# A nanobody on the helical surface of an O-methyltransferase

The surface this nanobody covers on its target, a bacterial O-methyltransferase, consists mostly of helices and the short loops beside them. It mixes aromatic and aliphatic side chains with polar and charged ones.

Target sequence: MARYDGKLLFKLIVDNNYKNAVEIGTSTGHSGIWIAWALSKTGGKLITFEIDERRYRQALENFKAAGLSDYVEARLGNARELVPKLKGEYDFVFSDADKNWYTNYFKVMAPKLKIGGCFTAHNISKHGGYYGTGEFLHYVESLPNFKTSVDDGGGGVSISYKTAKP

Starting nanobody: QVQLQESGGGLVQPGGSLRLSCAASGRTDSDYLPSWFRQAPGKEREFVATASWDGDKSFYADSVQGRFTVSRDNAKNTVYLQMNSLKPEDTAVYYCAILDFGGDPFTILYWGQGTQVTVSS

This is the structural model for those sequences.
Amino acid sequence: MARYDGKLLFKLIVDNNYKNAVEIGTSTGHSGIWIAWALSKTGGKLITFEIDERRYRQALENFKAAGLSDYVEARLGNARELVPKLKGEYDFVFSDADKNWYTNYFKVMAPKLKIGGCFTAHNISKHGGYYGTGEFLHYVESLPNFKTSVDDGGGGVSISYKTAKP
Amino acid sequence: QVQLQESGGGLVQPGGSLRLSCAASGRTDSDYLPSWFRQAPGKEREFVATASWDGDKSFYADSVQGRFTVSRDNAKNTVYLQMNSLKPEDTAVYYCAILDFGGDPFTILYWGQGTQVTVSS
Repeated sequence: MARYDGKLLFKLIVDNNYKNAVEIGTSTGHSGIWIAWALSKTGGKLITFEIDERRYRQALENFKAAGLSDYVEARLGNARELVPKLKGEYDFVFSDADKNWYTNYFKVMAPKLKIGGCFTAHNISKHGGYYGTGEFLHYVESLPNFKTSVDDGGGGVSISYKTAKP
Repeated sequence: QVQLQESGGGLVQPGGSLRLSCAASGRTDSDYLPSWFRQAPGKEREFVATASWDGDKSFYADSVQGRFTVSRDNAKNTVYLQMNSLKPEDTAVYYCAILDFGGDPFTILYWGQGTQVTVSS
């Protein structure tokens, strides 16, 4: 993940005062550290999902080394199974795993987003087709209750703000 | 490859002060997050402090809040831990750690060799 994208996620959270964040794809914690750092300023918390046990354990150590453990709840498992089981309401989502499931994750998370909250997805381009993500971008751009843009400053991040109930 | 060397440990009386240093080599940019850990005899290694990337906020373990201050000097590629009002409970080997975000999708955690701090009357 580019440093630009981390700063973008940080700014989104702080500027909108988001407090209840979800990340799909922890990896070793790079984006999760940016998100949790922003949440340390807003007083919020991140739930993040990682399927690989080695990456999960490394991410826990990295959150601890960054002093951000109190702002992160990392969960080991398959996000396709775990994300639908999330209860409650959220205001920020970062989707960065399983590119062919971005639309599925969006559909599951959109009803759980507050109005004014946003769903973000990594590796999205507005200037060309790439496998799996073009369909996602077209889908979210078609929705009347979301306002979607793409920030190409780094690896490409789509930003879909929820503007109304369906 | 990042290499870390701690210094500044030693024997000090309760209420005294020490300043630990951690020299980082093998990396010339500031795209890393420095932290301090400690391990007392018979205990697990625990988090002590970390400096934030923007330089305006550091994070501390509850047990050291208000007594310890972390800082960094990017020109010297060095991280510091100022330890004031030391207590016997602060006796431990202190480790410098760096989270390196450079070059790949994986974050790499590097550790120093440790420096002994002993607080005893």

Each chain is numbered sequentially, so binder positions follow no antibody scheme. All structures and outcomes here come from computation, and no affinity has been measured. Each candidate makes two swaps in the best design so far, initially the starting nanobody, which cannot be placed reliably on the target.

## The CDR2 and CDR3 loops

The first candidate pairs T50->L in CDR2 with F101->Y in CDR3, and the predicted outcome for target engagement is a loss. One swap removes a hydroxyl, and the other adds one to a ring. Neither design has a dependable pose, so contacts cannot explain the result.

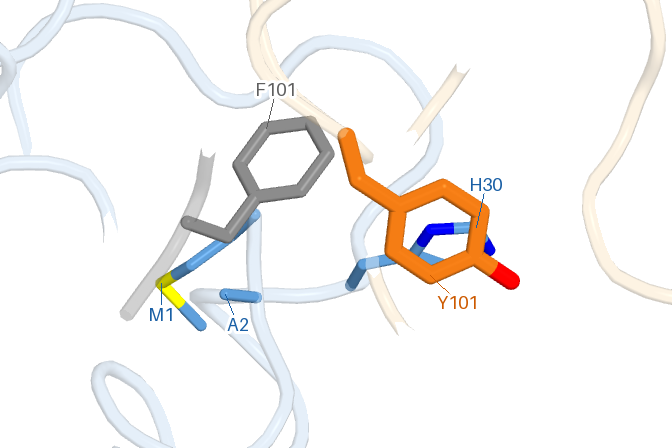
F101->Y, with the old binder laid onto the new pose, showing the old side chain in gray, the new in orange and target M1, A2 and H30 in blue. Only one of the repeated predictions is pictured each time, with dashes for its possible hydrogen bonds; a bond that most other predictions lack is treated as absent in the text.

With D54->E in CDR2 and L99->Y in CDR3, we expect weaker binding than the starting design's. The swaps lengthen an acid and replace an aliphatic side chain with a bulkier ring, but the pose remains too uncertain to assign a cause.

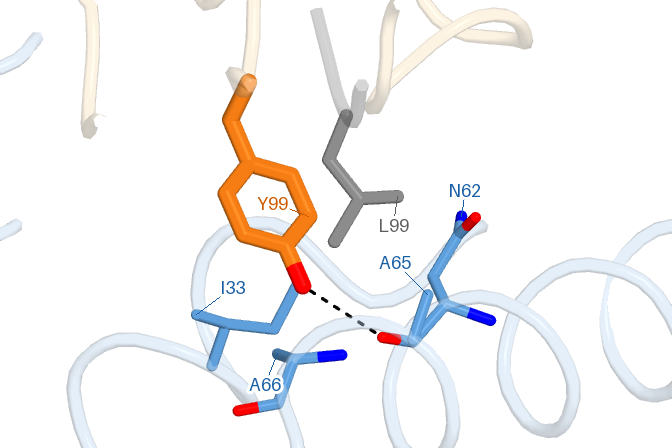
L99->Y beside target I33, N62, A65 and A66.

L99->P and F101->L, both in CDR3, render the binder less potent in the prediction. Proline restricts the backbone and leucine lacks phenylalanine's flat face, though again no reliable contacts are available. The starting design stays.

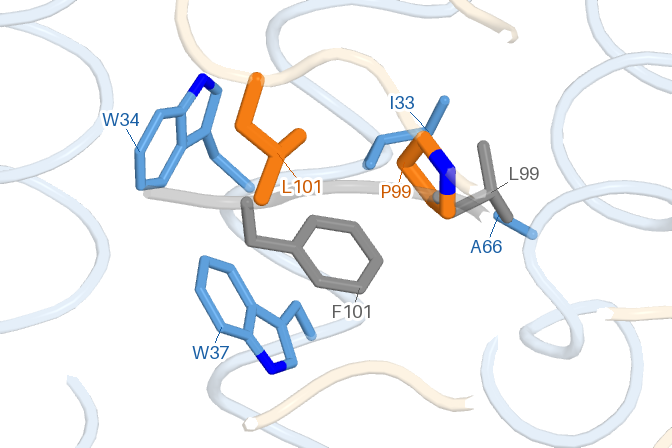
F101->L and L99->P, with the old binder laid onto the new pose, and target I33, W34, W37 and A66.

Swapped into the starting design, S52->F in CDR2 and T107->S in CDR3 greatly boost predicted binding. A defined pose emerges, with binder F52 resting against target W37 and L68, while binder S107 grazes target Q58. Phenylalanine can cover a hydrophobic patch as serine cannot, which makes it a plausible anchor, although the two effects are not separated. Both swaps are carried forward.

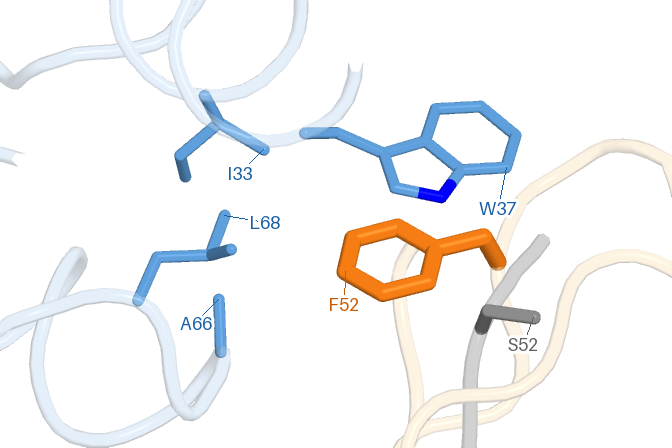
S52->F with target I33, W37, A66 and L68.

## The target's aromatic residues

The next candidate carries S30->L in CDR1 and F59->R in CDR2, and the computed verdict is a roughly equivalent binder. Binder S30 only brushes target R3, whereas L30 hydrogen-bonds to it through the backbone. Binder F59 lies against target G67 and Y71. Arginine still leans on Y71 and hydrogen-bonds to both that residue and the G67 backbone, perhaps making up for the missing ring. Neither swap is kept.

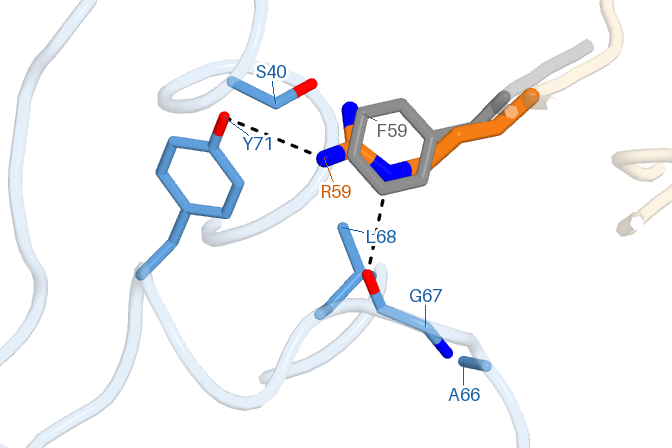
F59->R with target S40, A66, G67, L68 and Y71.

The modelled outcome of F52->Y and W53->V, both in CDR2, is a loss of engagement. Binder Y52 keeps target W37 but trades contact with L68 for a hydrogen bond to the A66 backbone. Binder W53 spans target H30, I33, W34 and W37, whereas valine finds no lasting partner, probably because it is too short. Elsewhere, binder T50 shifts its hydrogen bond from the backbone of target A66 to that of A65, and binder L109 meets target E61. The candidate is set aside.

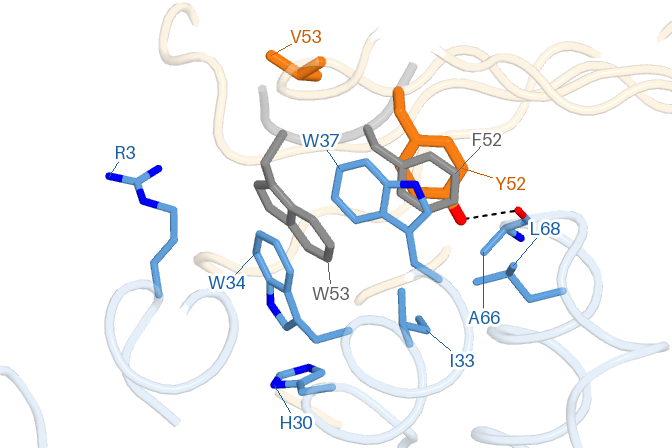
F52->Y and W53->V with target R3, H30, I33, W34, W37, A66 and L68.

## Around target N62 and A65

For S35->N in CDR1 with I108->L in CDR3, we expect binding far weaker than that of the best design so far. Binder N35 preserves serine's hydrogen bond to the backbone of target A65 and also presses against that residue. Binder L108 settles against target T28 and N62, which isoleucine only skims. These closer contacts do not explain the large loss, and both swaps are dropped.

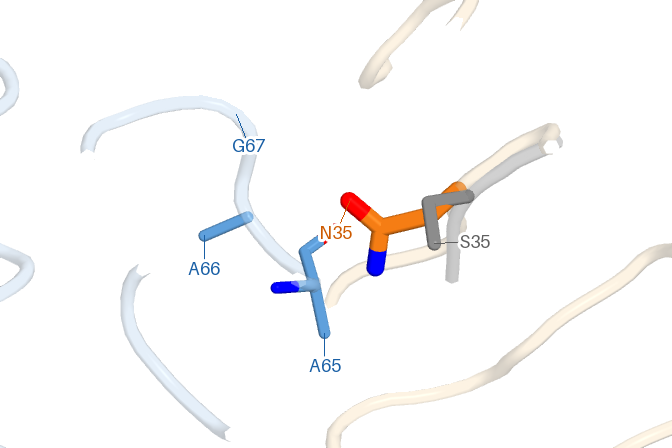
S35->N beside target A65, A66 and G67.

L99->I and D104->E, both in CDR3, render the binder more potent in the model. Isoleucine lies against target N62 and A65 just as leucine does, and neither acid at binder position 104 holds a persistent contact. The backbone of binder S107, however, gains a hydrogen bond to target Q58, suggesting that one or both swaps adjust how the loop sits. This becomes the best design so far.

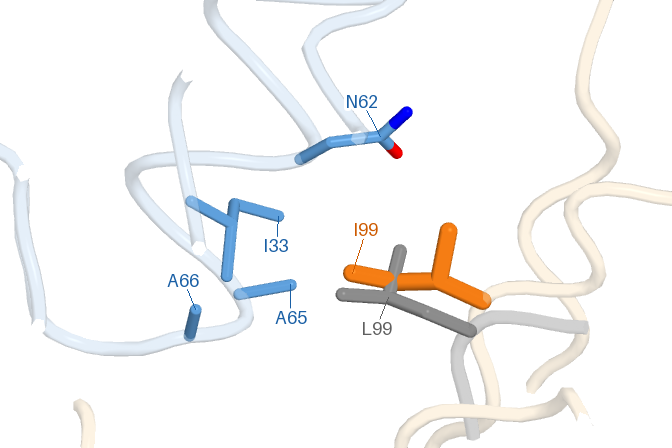
L99->I with target I33, N62, A65 and A66.

## The hydrophobic patch and its basic neighbours

Introduced together, L33->I in CDR1 and K57->F in CDR2 leave predicted binding about the same. Binder residue 33 keeps its contact with the target's own I33 but loses target A66. Binder F57 touches target W37 and K41 as lysine does, without placing a positive charge beside K41. A lost contact and a relieved repulsion may offset each other. The pair is not adopted.

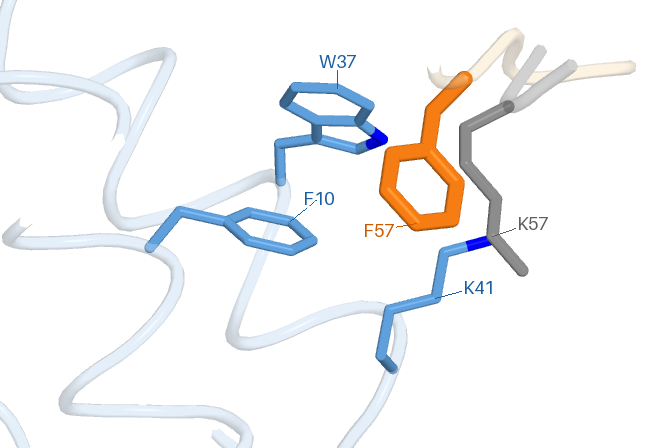
K57->F with target F10, W37 and K41.

For K57->F combined with F106->D in CDR3, the computed verdict is a severely impaired binder. Binder F57 now meets target F10 and W37, leaving K41. Binder F106 lies along target R54, R55 and Q58, whereas aspartate makes only a salt bridge to R54. Binder F59 also loses target G67, and S107 loses its backbone hydrogen bond to target Q58. Since the previous candidate tolerates K57->F, suspicion falls on F106->D: arginines offer broad surfaces for a ring, and a complementary charge may not replace that fit. The candidate is discarded.

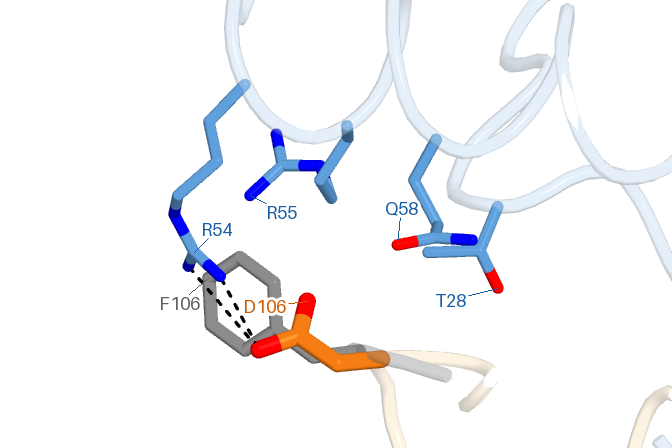
F106->D with target T28, R54, R55 and Q58.

The predicted outcome of S35->R in CDR1 and F101->R in CDR3 is a large loss of engagement. Beforehand, binder S35 hydrogen-bonds to the backbone of target A65, and binder F101 covers target H30 and I33. Afterwards, the nanobody cannot be placed reliably. Long, charged side chains may be hard to bury at either site, and neither is retained.

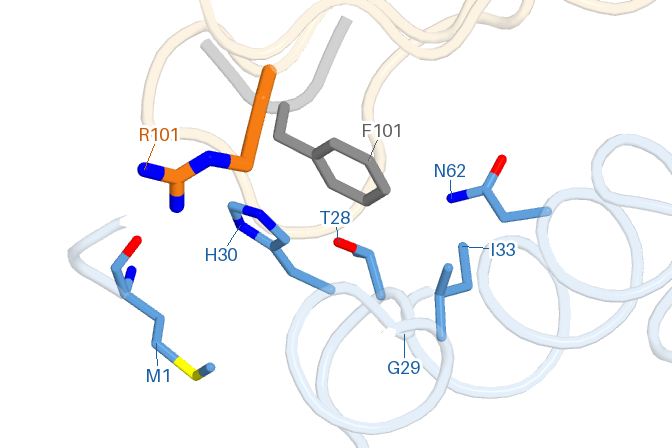
F101->R, with the variant laid onto the earlier design's pose, and target M1, T28, G29, H30, I33 and N62.

With T50->N and W53->Y in CDR2, we expect weaker binding than that of the best design so far. Binder T50 rests on target A66 and hydrogen-bonds to the backbones of A65 and A66, while asparagine keeps only the bond to A66. Binder Y53 retains target R3 and W34 but gives up H30 and I33, and binder F59 slips off target G67. As with valine, a side chain smaller than tryptophan seems unable to span this patch, though neither replacement is tested alone. T50 and W53 stay.

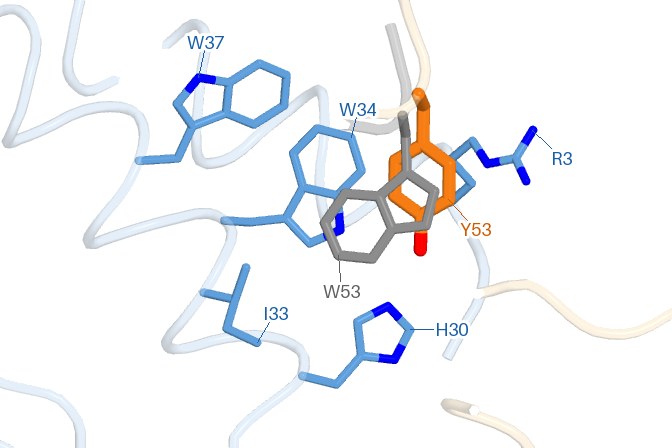
W53->Y with target R3, H30, I33, W34 and W37.

Swapped into the best design so far, K57->F in CDR2 and G103->S in CDR3 boost predicted binding. Binder F57 rests on target W37, and lysine's close approach to the like-charged target K41 disappears. Binder residue 103 has no stable target contact as glycine or serine, but binder S107 gains another hydrogen bond to target Q58. Relief of repulsion and a less flexible CDR3 could both contribute. Both swaps are carried forward.

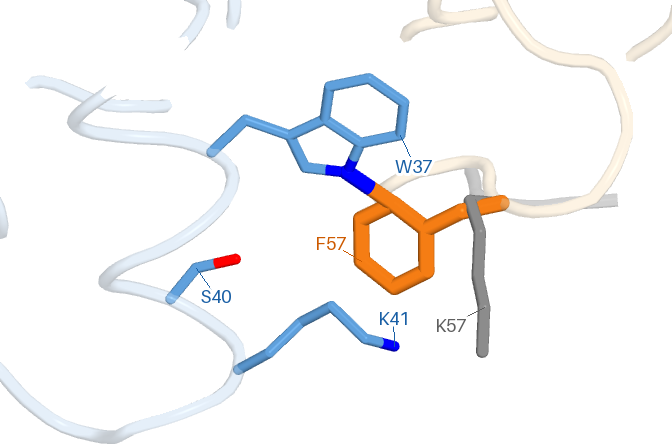
K57->F with target W37, S40 and K41.

## CDR1 and the edges of the site

For L33->I in CDR1 with P105->S in CDR3, the modelled verdict is an impaired binder. Binder residue 33 again keeps target I33 and loses A66. Binder P105 lightly touches target T28 and R55, whereas serine holds no contact, and binder S107 loses its newest hydrogen bond to target Q58. Proline may help shape the loop, and a cost from L33->I would also fit its earlier neutral pairing with K57->F. Neither swap is kept.

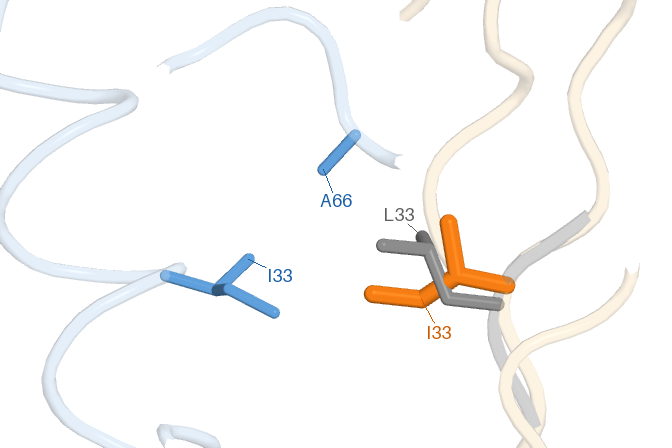
Binder L33->I with target I33 and A66.

D31->E in CDR1 and F59->L in CDR2 render the binder neither clearly more nor less potent in the prediction. Binder E31 preserves aspartate's salt bridge to target R3 and also reaches H30. Binder L59 keeps target G67 but exchanges S40 and Y71 for L68. Together with the arginine candidate, this suggests that position 59 is tolerant. The best design so far is unchanged.

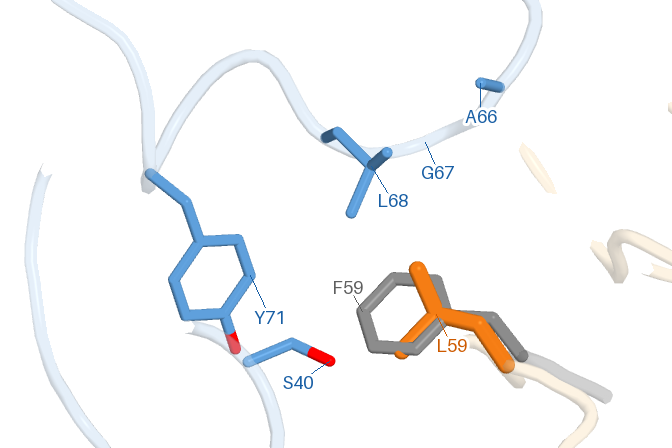
F59->L with target S40, A66, G67, L68 and Y71.

## The whole interface

The best design overall carries S52->F, K57->F, L99->I, G103->S, D104->E and T107->S, and is predicted to bind far better than the start, in a well-defined pose.

Final sequence: QVQLQESGGGLVQPGGSLRLSCAASGRTDSDYLPSWFRQAPGKEREFVATAFWDGDFSFYADSVQGRFTVSRDNAKNTVYLQMNSLKPEDTAVYYCAIIDFGSEPFSILYWGQGTQVTVSS

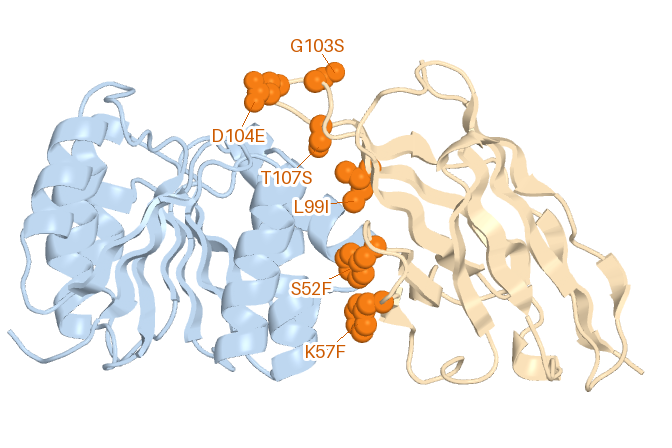
The final complex, with the target pale blue, the binder pale orange and side chains that differ from the start as orange spheres.

The predictions favor aromatic side chains over the target's hydrophobic patch. Binder F52 covers target I33, W37 and L68, binder W53 spans target R3, H30, I33 and W34, and binder F101 meets target G29, H30 and I33. Rings also appear to suit the basic margins, with binder F57 on target W37 near K41, and binder F106 along target R54, R55 and Q58.

Around target A65 and A66, whose small side chains leave the backbone accessible, the favored binder offers compact hydroxyl groups at S35 and T50 and aliphatic contacts at L33 and I99, supported by F37, F47 and L109. Binder S107 hydrogen-bonds to target Q58 and N62, while binder D31 and D54 form salt bridges with target R3 and K7, respectively. Binder position 59 seems open to varied chemistry.

Because the swaps come in pairs, advice on single positions remains an inference. Within that limit, the predictions favor a binder that avoids shrinking W53, enlarging S35 or T50, replacing P105, putting a charge in place of F101 or F106, or holding a positive side chain beside target K41.